User: How does this minibinder sit on its target, an SbtR-like transcriptional regulator C-terminal domain from the Terrabacteria group?

Target: MLIASEGLPHAALARWVDFFVDFLVTKHGLAEVSPSNDPAFKSLHSYFLDRLVPICAQLLEAAASAGEILPDTDPTELLRGIGNLCIGAENNPRYNARRMVRLLIAGLSRQ

Starting binder: MEEEIEELFEEIVKLFIVSVDDLQDRIAEFFSDPNANSEDFEEIIKEFKGYVKEMKSLLKKLKKLVKKMKKEE

Computed backbone of the complex, before any changes:
């Protein structure tokens, strides 16, 4: 029922995470040029978490239910980990944050 | 900071909000639909990559304006 293409919920998670990385990098770029104390921008962190964590949870549950990843991966911890892997990417062209995130997602796989 | 810079900044913030709200709705509908398949999921992701592409384009313009303003100060 969930993501019916040949039992690849892990692939759907990986695709969504690629979007999430693009989203984070863009948001960080906007923060760099933010006017001081813009209240709309300051409130965005919790706004986004409230909406993105449940999506991540649904994708993780689908992959775990299909037996493709280990159960009980915490969506908040995963998104925090992805965010940490993206730190410093724009200031270090030798660091490929997207590749590191892809390795993390591949590592969730039950082999 | 010039009015043009503030207007463009707010436009980008609105685009972030709209894209996340729309994403939440589309994903919720996807998981509620017993007939949804991987092609439906790919279409959702493709649409939201489009939003991010627009955000990046506007952000590039904003960064140029901010850089120009700082050089004129």
């Amino acid at each position: 029922m969930l993501i019916a293409s040949e039992g690849l919920p892990h692939a759907a998670l990986a695709r969504w995470v690629d979007f999430f990385v693009d989203f984070l990098v863009t948001k960080h770029g906007l923060a760099e040029v933010s006017p001081s104390n813009d209240p709309a921008f300051k409130s965005l962190h919790s706004y986004f978490l409230d909406r993105l964590v449940p999506i991540c949870a649904q994708l993780l549950e689908a992959a775990a239910s299909a037996g493709e990843i280990l159960p009980d991966t915490d969506p908040t911890e995963l998104l925090r980990g992805i965010g940490n892997l993206c730190i410093g990417a724009e200031n270090n062209p030798r660091y490929n944050a997207r590749r590191m995130v892809r390795l993390l997602i591949a590592g969730l796989s039950r082999q | 900071m010039e009015e043009e810079i503030e207007e463009l900044f707010e436009e980008i913030v609105k685009l972030f909000i709209v894209s996340v709200d729309d994403l939440q709705d589309r994903i919720a509908e996807f998981f509620s639909d017993p007939n949804a398949n991987s092609e439906d999921f790919e279409e959702i992701i493709k649409e939201f990559k489009g939003y991010v592409k627009e955000m990046k384009s506007l952000l590039k313009k904003l960064k140029k304006l901010v850089k120009k303003m700082k050089k004129e100060e």

Expert: Its two helices lie against a mostly helical surface, covering the target's Phe19, Phe23, Leu30 and Phe48, with salt bridges to Arg15, Asp22, Glu32 and Arg51. All structures and binding effects here are model predictions, not experimental findings.

User: The binder's Phe16, in helix 1, touches target Phe23, Thr26, Lys27, Leu30 and Phe48. Does F16M make it a better binder?

Expert: Yes, in the prediction, so this mutant becomes the best design so far. Met16 keeps the target's Phe23, Lys27 and Phe48, and binder Val20 gains target Leu52. A flexible chain may let the helix settle more closely.

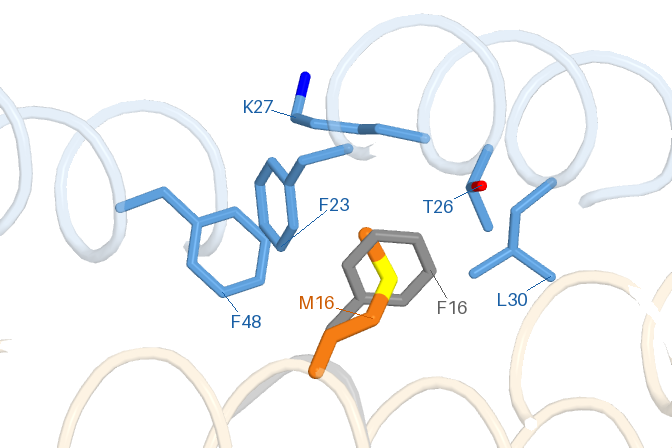
F16M near target Phe23, Lys27 and Phe48, with the old side chain gray, the new one orange and target residues blue. Each close-up shows one of several predicted models, with close polar atoms joined by dashes; a bond that most other predictions lack is treated as absent in the text.

User: Phe41, in helix 2, rests on target Ala12 and Leu59. Is the binder improved by F41M?

Expert: It appears not; predicted binding worsens. Met41 keeps the target's Ala12 and trades Leu59 for Leu8. The ring probably fills this hollow better.

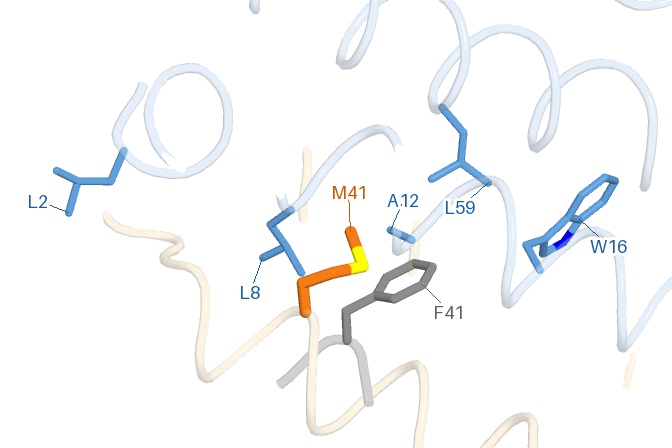
F41M near target Leu8, Ala12 and Leu59.

User: Val66, late in helix 2, touches target Val33. What does V66D do to affinity?

Expert: It lowers predicted affinity sharply, leaving no reliable binding arrangement. A charge against a hydrophobic side chain is probably costly.

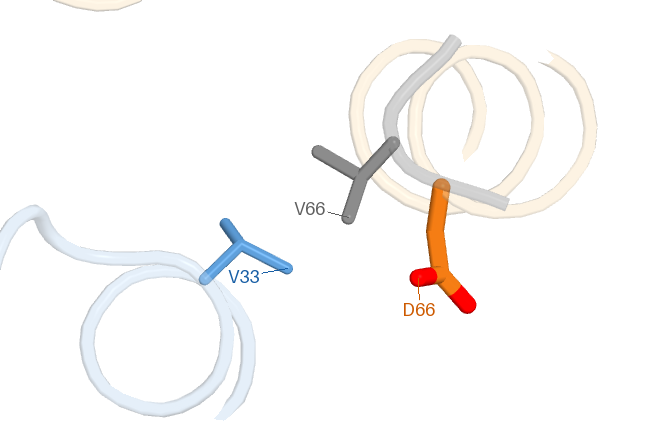
V66D overlaid on the earlier pose, beside target Val33.

User: The binder's Phe48, in helix 2, lies against target Phe19. Might the F48R mutant bind more poorly?

Expert: No; it should bind better, and is now the best design so far. Arg48 still meets the target's Phe19, as binder Lys49 now does, though binder Asp21 loses its salt bridge to target Arg51. Arginine may cover the ring while leaving its charge in water.

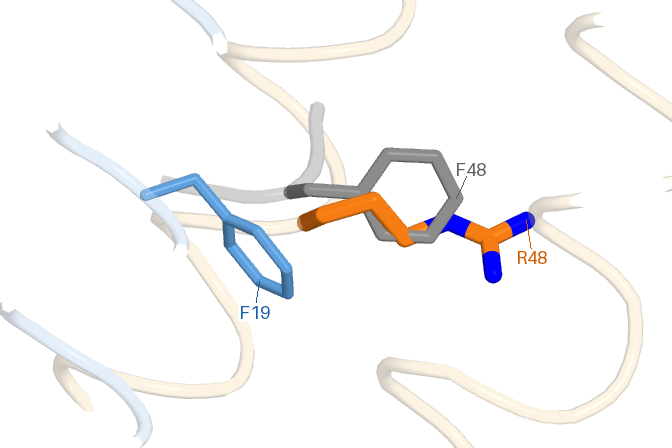
F48R beside target Phe19.

User: Phe41 now contacts target Ala12, Arg15 and Leu59. Does F41N make a better binder?

Expert: No, a far worse one in the model, which cannot place it confidently. Together with the methionine result, this suggests a need for a large hydrophobic ring.

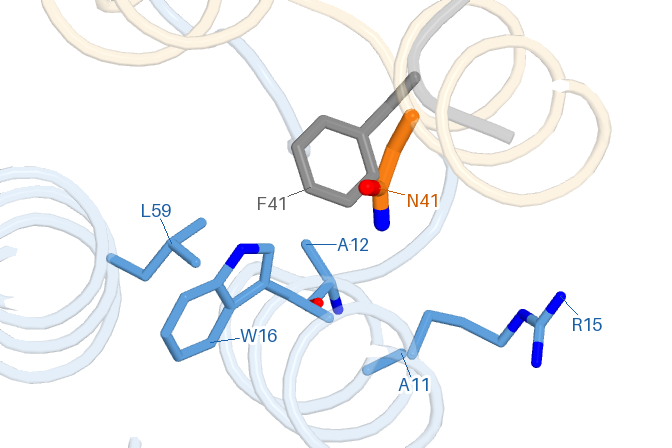
F41N overlaid on the earlier pose, near target Ala12, Arg15 and Leu59.

User: Gln24, in helix 1, touches target Pro54 and Ile55. Is the binder improved by Q24F?

Expert: It appears not; computed binding weakens. Phe24 keeps both and adds target Arg51, but binder Lys49 loses target Phe19 and Asp22. The ring may favor one helix's fit at the other's expense.

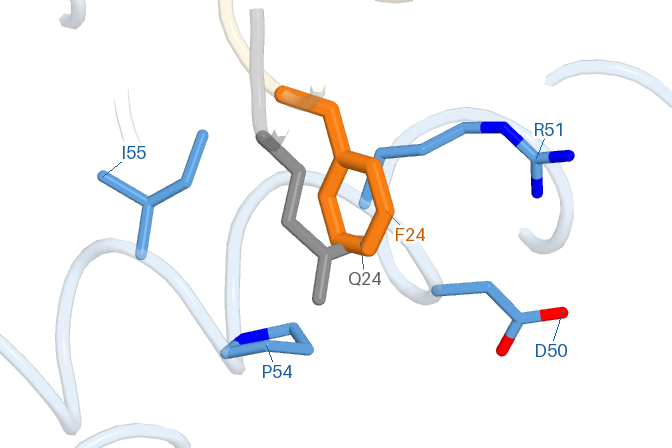
Q24F near target Arg51, Pro54 and Ile55.

User: Ser19, in helix 1, only grazes target Phe19 and Phe23. What does S19V do to affinity?

Expert: The model has it falling. Val19 packs against the target's Phe19, but binder Ile45 loses target Arg15. Valine's short, branched shape may fit awkwardly, and it is not a strong helix former.

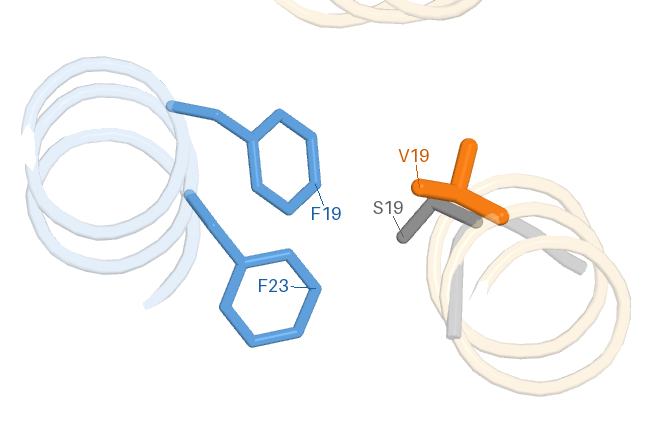
S19V beside target Phe19 and Phe23.

User: Phe9, in helix 1, covers target Leu30, Ser34, Pro35 and Phe41. In the binder's loop, Asp33 has no lasting contact and Pro34 brushes target Met1. Might the F9R, D33S, P34S mutant bind more poorly?

Expert: Yes, poorer binding is expected. Arg9 hydrogen-bonds to target Ser34 and pairs with Asp38, while the loop gains nothing. Lost hydrophobic packing may be responsible, but the mutations cannot be separated.

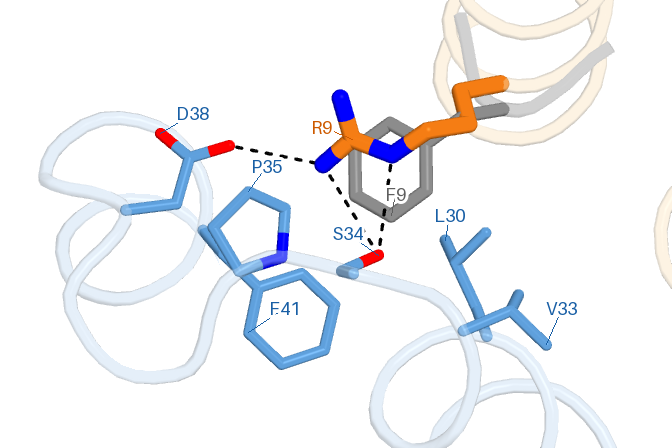
F9R near target Leu30, Ser34, Asp38 and Phe41.

User: Lys63, in helix 2, touches target Gly29 and pairs with Glu32 and Glu90. Does K63E make a better binder?

Expert: No, a much worse one by prediction. The binder shifts, and Glu63 just skims target Thr26. Repulsion from the target's glutamates is the likely cause.

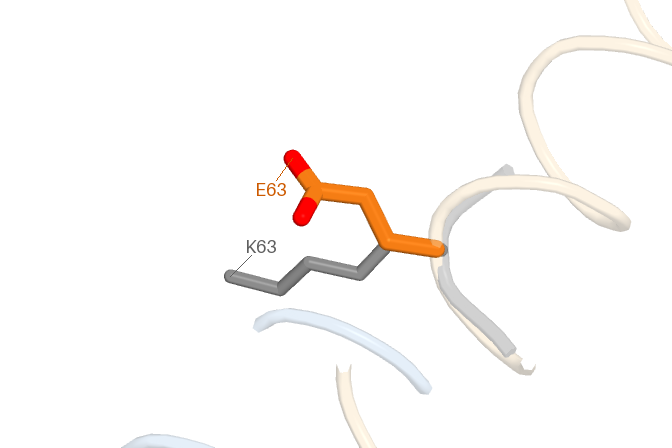
K63E with the old binder overlaid on the new pose, and no target residue close enough to draw.

User: Glu6, early in helix 1, has no regular target contact. Is the binder improved by E6D?

Expert: It appears not; predicted binding worsens greatly, with no dependable pose. The contacts don't explain this, though aspartate's low helix propensity might.

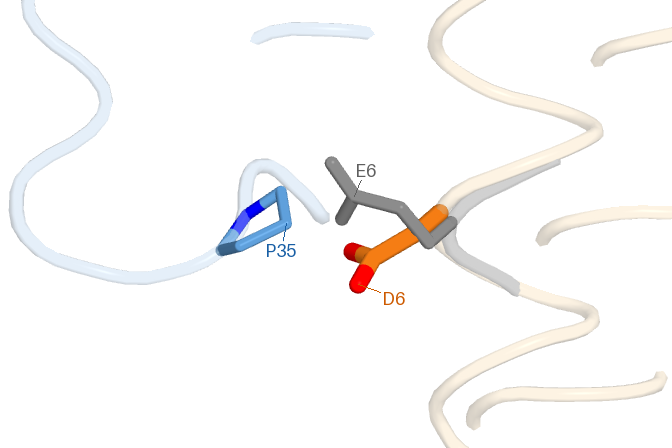
E6D overlaid on the earlier pose, near target Pro35.

User: Val13, in helix 1, touches target Phe41 and Leu44, Asp33 has no steady partner, and Arg48 meets target Phe19. What do V13R, D33S and R48Y together do to affinity?

Expert: They lower it steeply in the model, and the pose becomes uncertain. Placing Arg13 against a hydrophobic patch is a plausible cause, but no mutation is isolated.

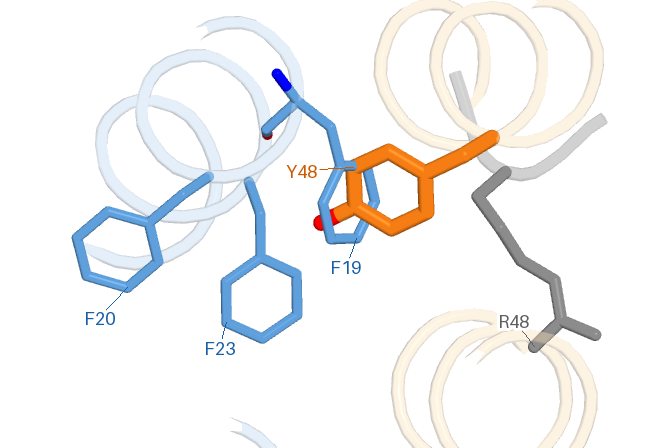
R48Y overlaid on the earlier pose, near target Phe19, Phe20 and Phe23.

User: Lys49, in helix 2, touches target Phe19 and pairs with Asp22, but sits near the like-charged Arg15. Might the K49H mutant bind more poorly?

Expert: No; binding should be similar, so lysine stays. His49 keeps the target's Phe19 and hydrogen-bonds to Arg15 and Asp22. Less repulsion may offset the lost salt bridge.

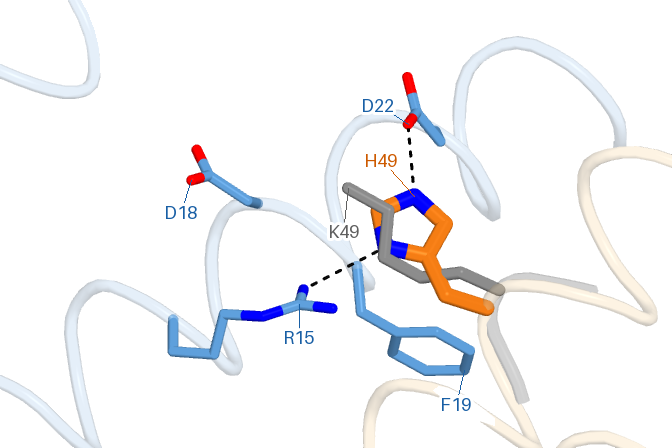
K49H near target Arg15, Phe19 and Asp22.

User: Phe30, late in helix 1, rests on target Ile3. Does F30Q make a better binder?

Expert: No, the prediction is far worse, with no trustworthy placement. The ring may hold the target's N-terminal segment or support the binder's own fold.

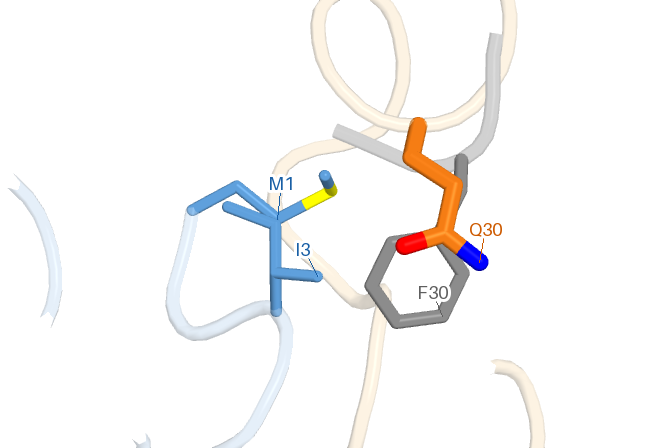
F30Q overlaid on the earlier pose, near target Met1 and Ile3.

User: Val20, in helix 1, meets target Phe23, Phe48 and Leu52. Is the binder improved by V20H?

Expert: It appears not; predicted binding hardly changes, and valine stays. His20 swaps the target's Leu52 for Phe19. Contact between rings may compensate for the added polarity.

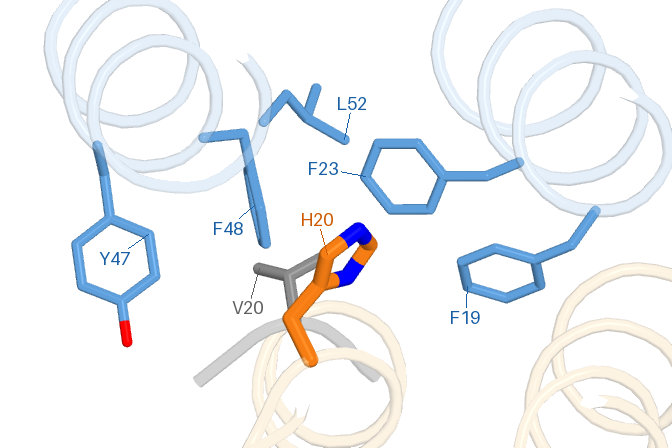
V20H near target Phe19, Phe23, Phe48 and Leu52.

User: Back at Glu6, with no steady partner, what does E6K do to affinity?

Expert: Nothing meaningful; computed affinity holds steady, and glutamate stays. Lys6 finds no lasting contact either, so charge seems unimportant here. Unlike aspartate, lysine suits a helix.

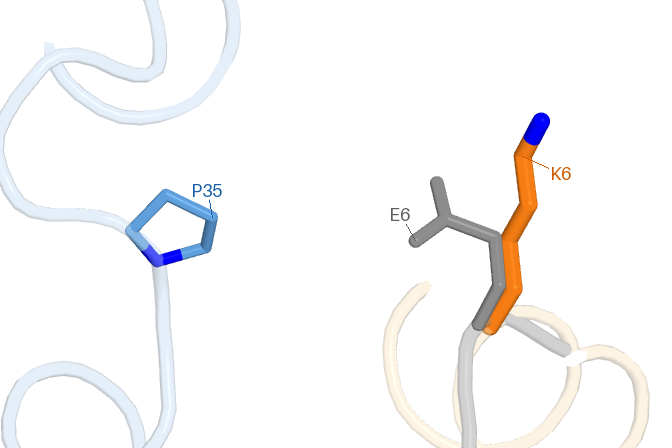
E6K near target Pro35.

User: Ser38, early in helix 2, has no consistent target contact. Might the S38N mutant bind more poorly?

Expert: No; similar binding is expected, and serine remains. Asn38 reaches target Leu8, but a polar group probably gains little against leucine.

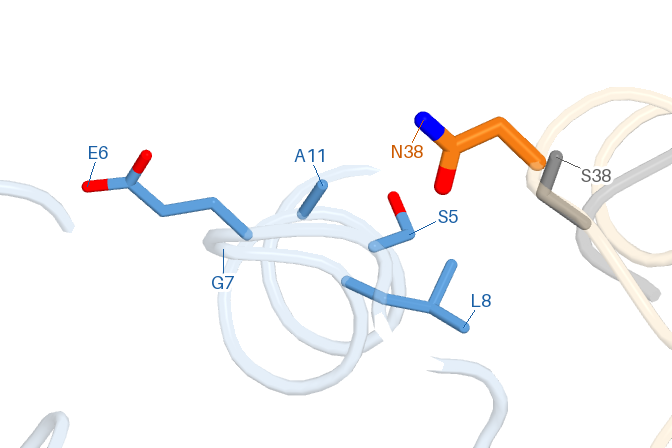
S38N near target Ser5, Leu8 and Ala11.

User: Ser19 skims target Phe19 and Phe23, Ile27 in helix 1 touches target Ile55, and Ile45 in helix 2 meets target Arg15 and Trp16. Do S19M, I27M and I45M together make a better binder?

Expert: Yes, by prediction, making this the best design so far. Met19 packs against both target rings, Met27 and Met45 keep the isoleucines' partners, and binder Asp21 regains its bridge to target Arg51. Unbranched chains may reach and adapt better, though no single mutation can be credited.

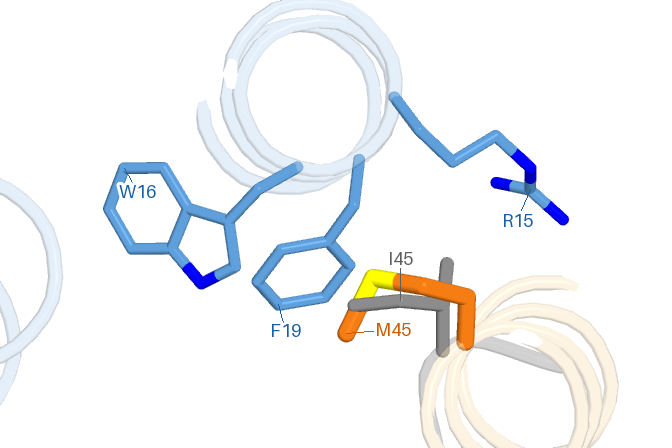
I45M near target Arg15, Trp16 and Phe19.

User: In helix 1, Ile12 touches target Leu30, and Phe31 target Gln58 and Leu59. In helix 2, Val52 meets target Phe19 and Asp22. Is the binder improved by I12Y, F31V and V52Y?

Expert: It appears not; predicted binding is much worse. Both tyrosines add packing and hydrogen bonds to the target's backbone, while Val31 touches target Met1 in place of the ring's partners. Crowding or the lost ring could outweigh those gains; their shares are unknown.

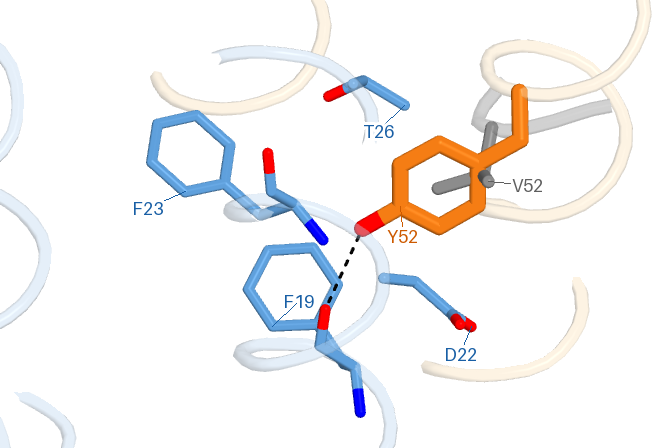
V52Y near target Phe19, Asp22, Phe23 and Thr26.

User: Which design is best overall?

Expert: The one carrying F16M, S19M, I27M, I45M and F48R. It is predicted to bind far better than the start, with a confidently modelled interface.

Final binder: MEEEIEELFEEIVKLMIVMVDDLQDRMAEFFSDPNANSEDFEEIMKERKGYVKEMKSLLKKLKKLVKKMKKEE

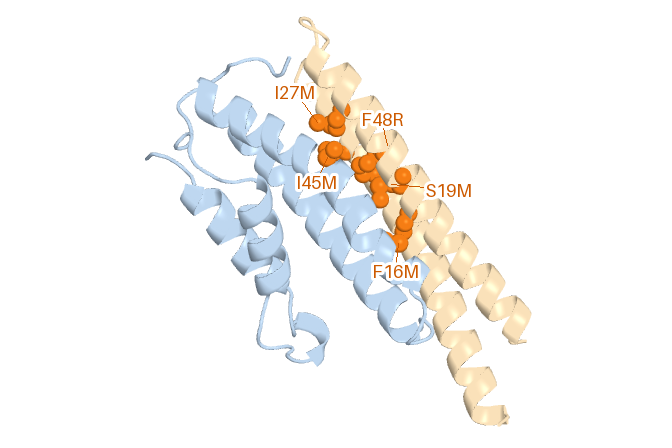
The final complex, with the target pale blue, the binder pale orange and side chains that differ from the start as orange spheres.

User: What does this target want from a binder?

Expert: The predictions favor adaptable hydrophobic chains over its aromatic center: binder Met16 against target Phe23 and Phe48, and methionines at 19, 27 and 45, supported only as a group. Arginine at binder position 48 suits the target's Phe19.

Around that center, they favor keeping the binder's Phe30 and Phe41 rings, hydrophobic Val66, and positive Lys63 facing target Glu32. Binder Phe9, Ile12, Val13 and Phe31 also seem worth keeping, on evidence from combined mutations only. Binder positions 20 and 49 tolerate histidine.

They disfavor small polar residues at binder position 41, acids at 63 and 66, aspartate at 6, valine at 19 and phenylalanine at 24. Extra contacts alone do not ensure better predicted binding, especially when they displace packing elsewhere.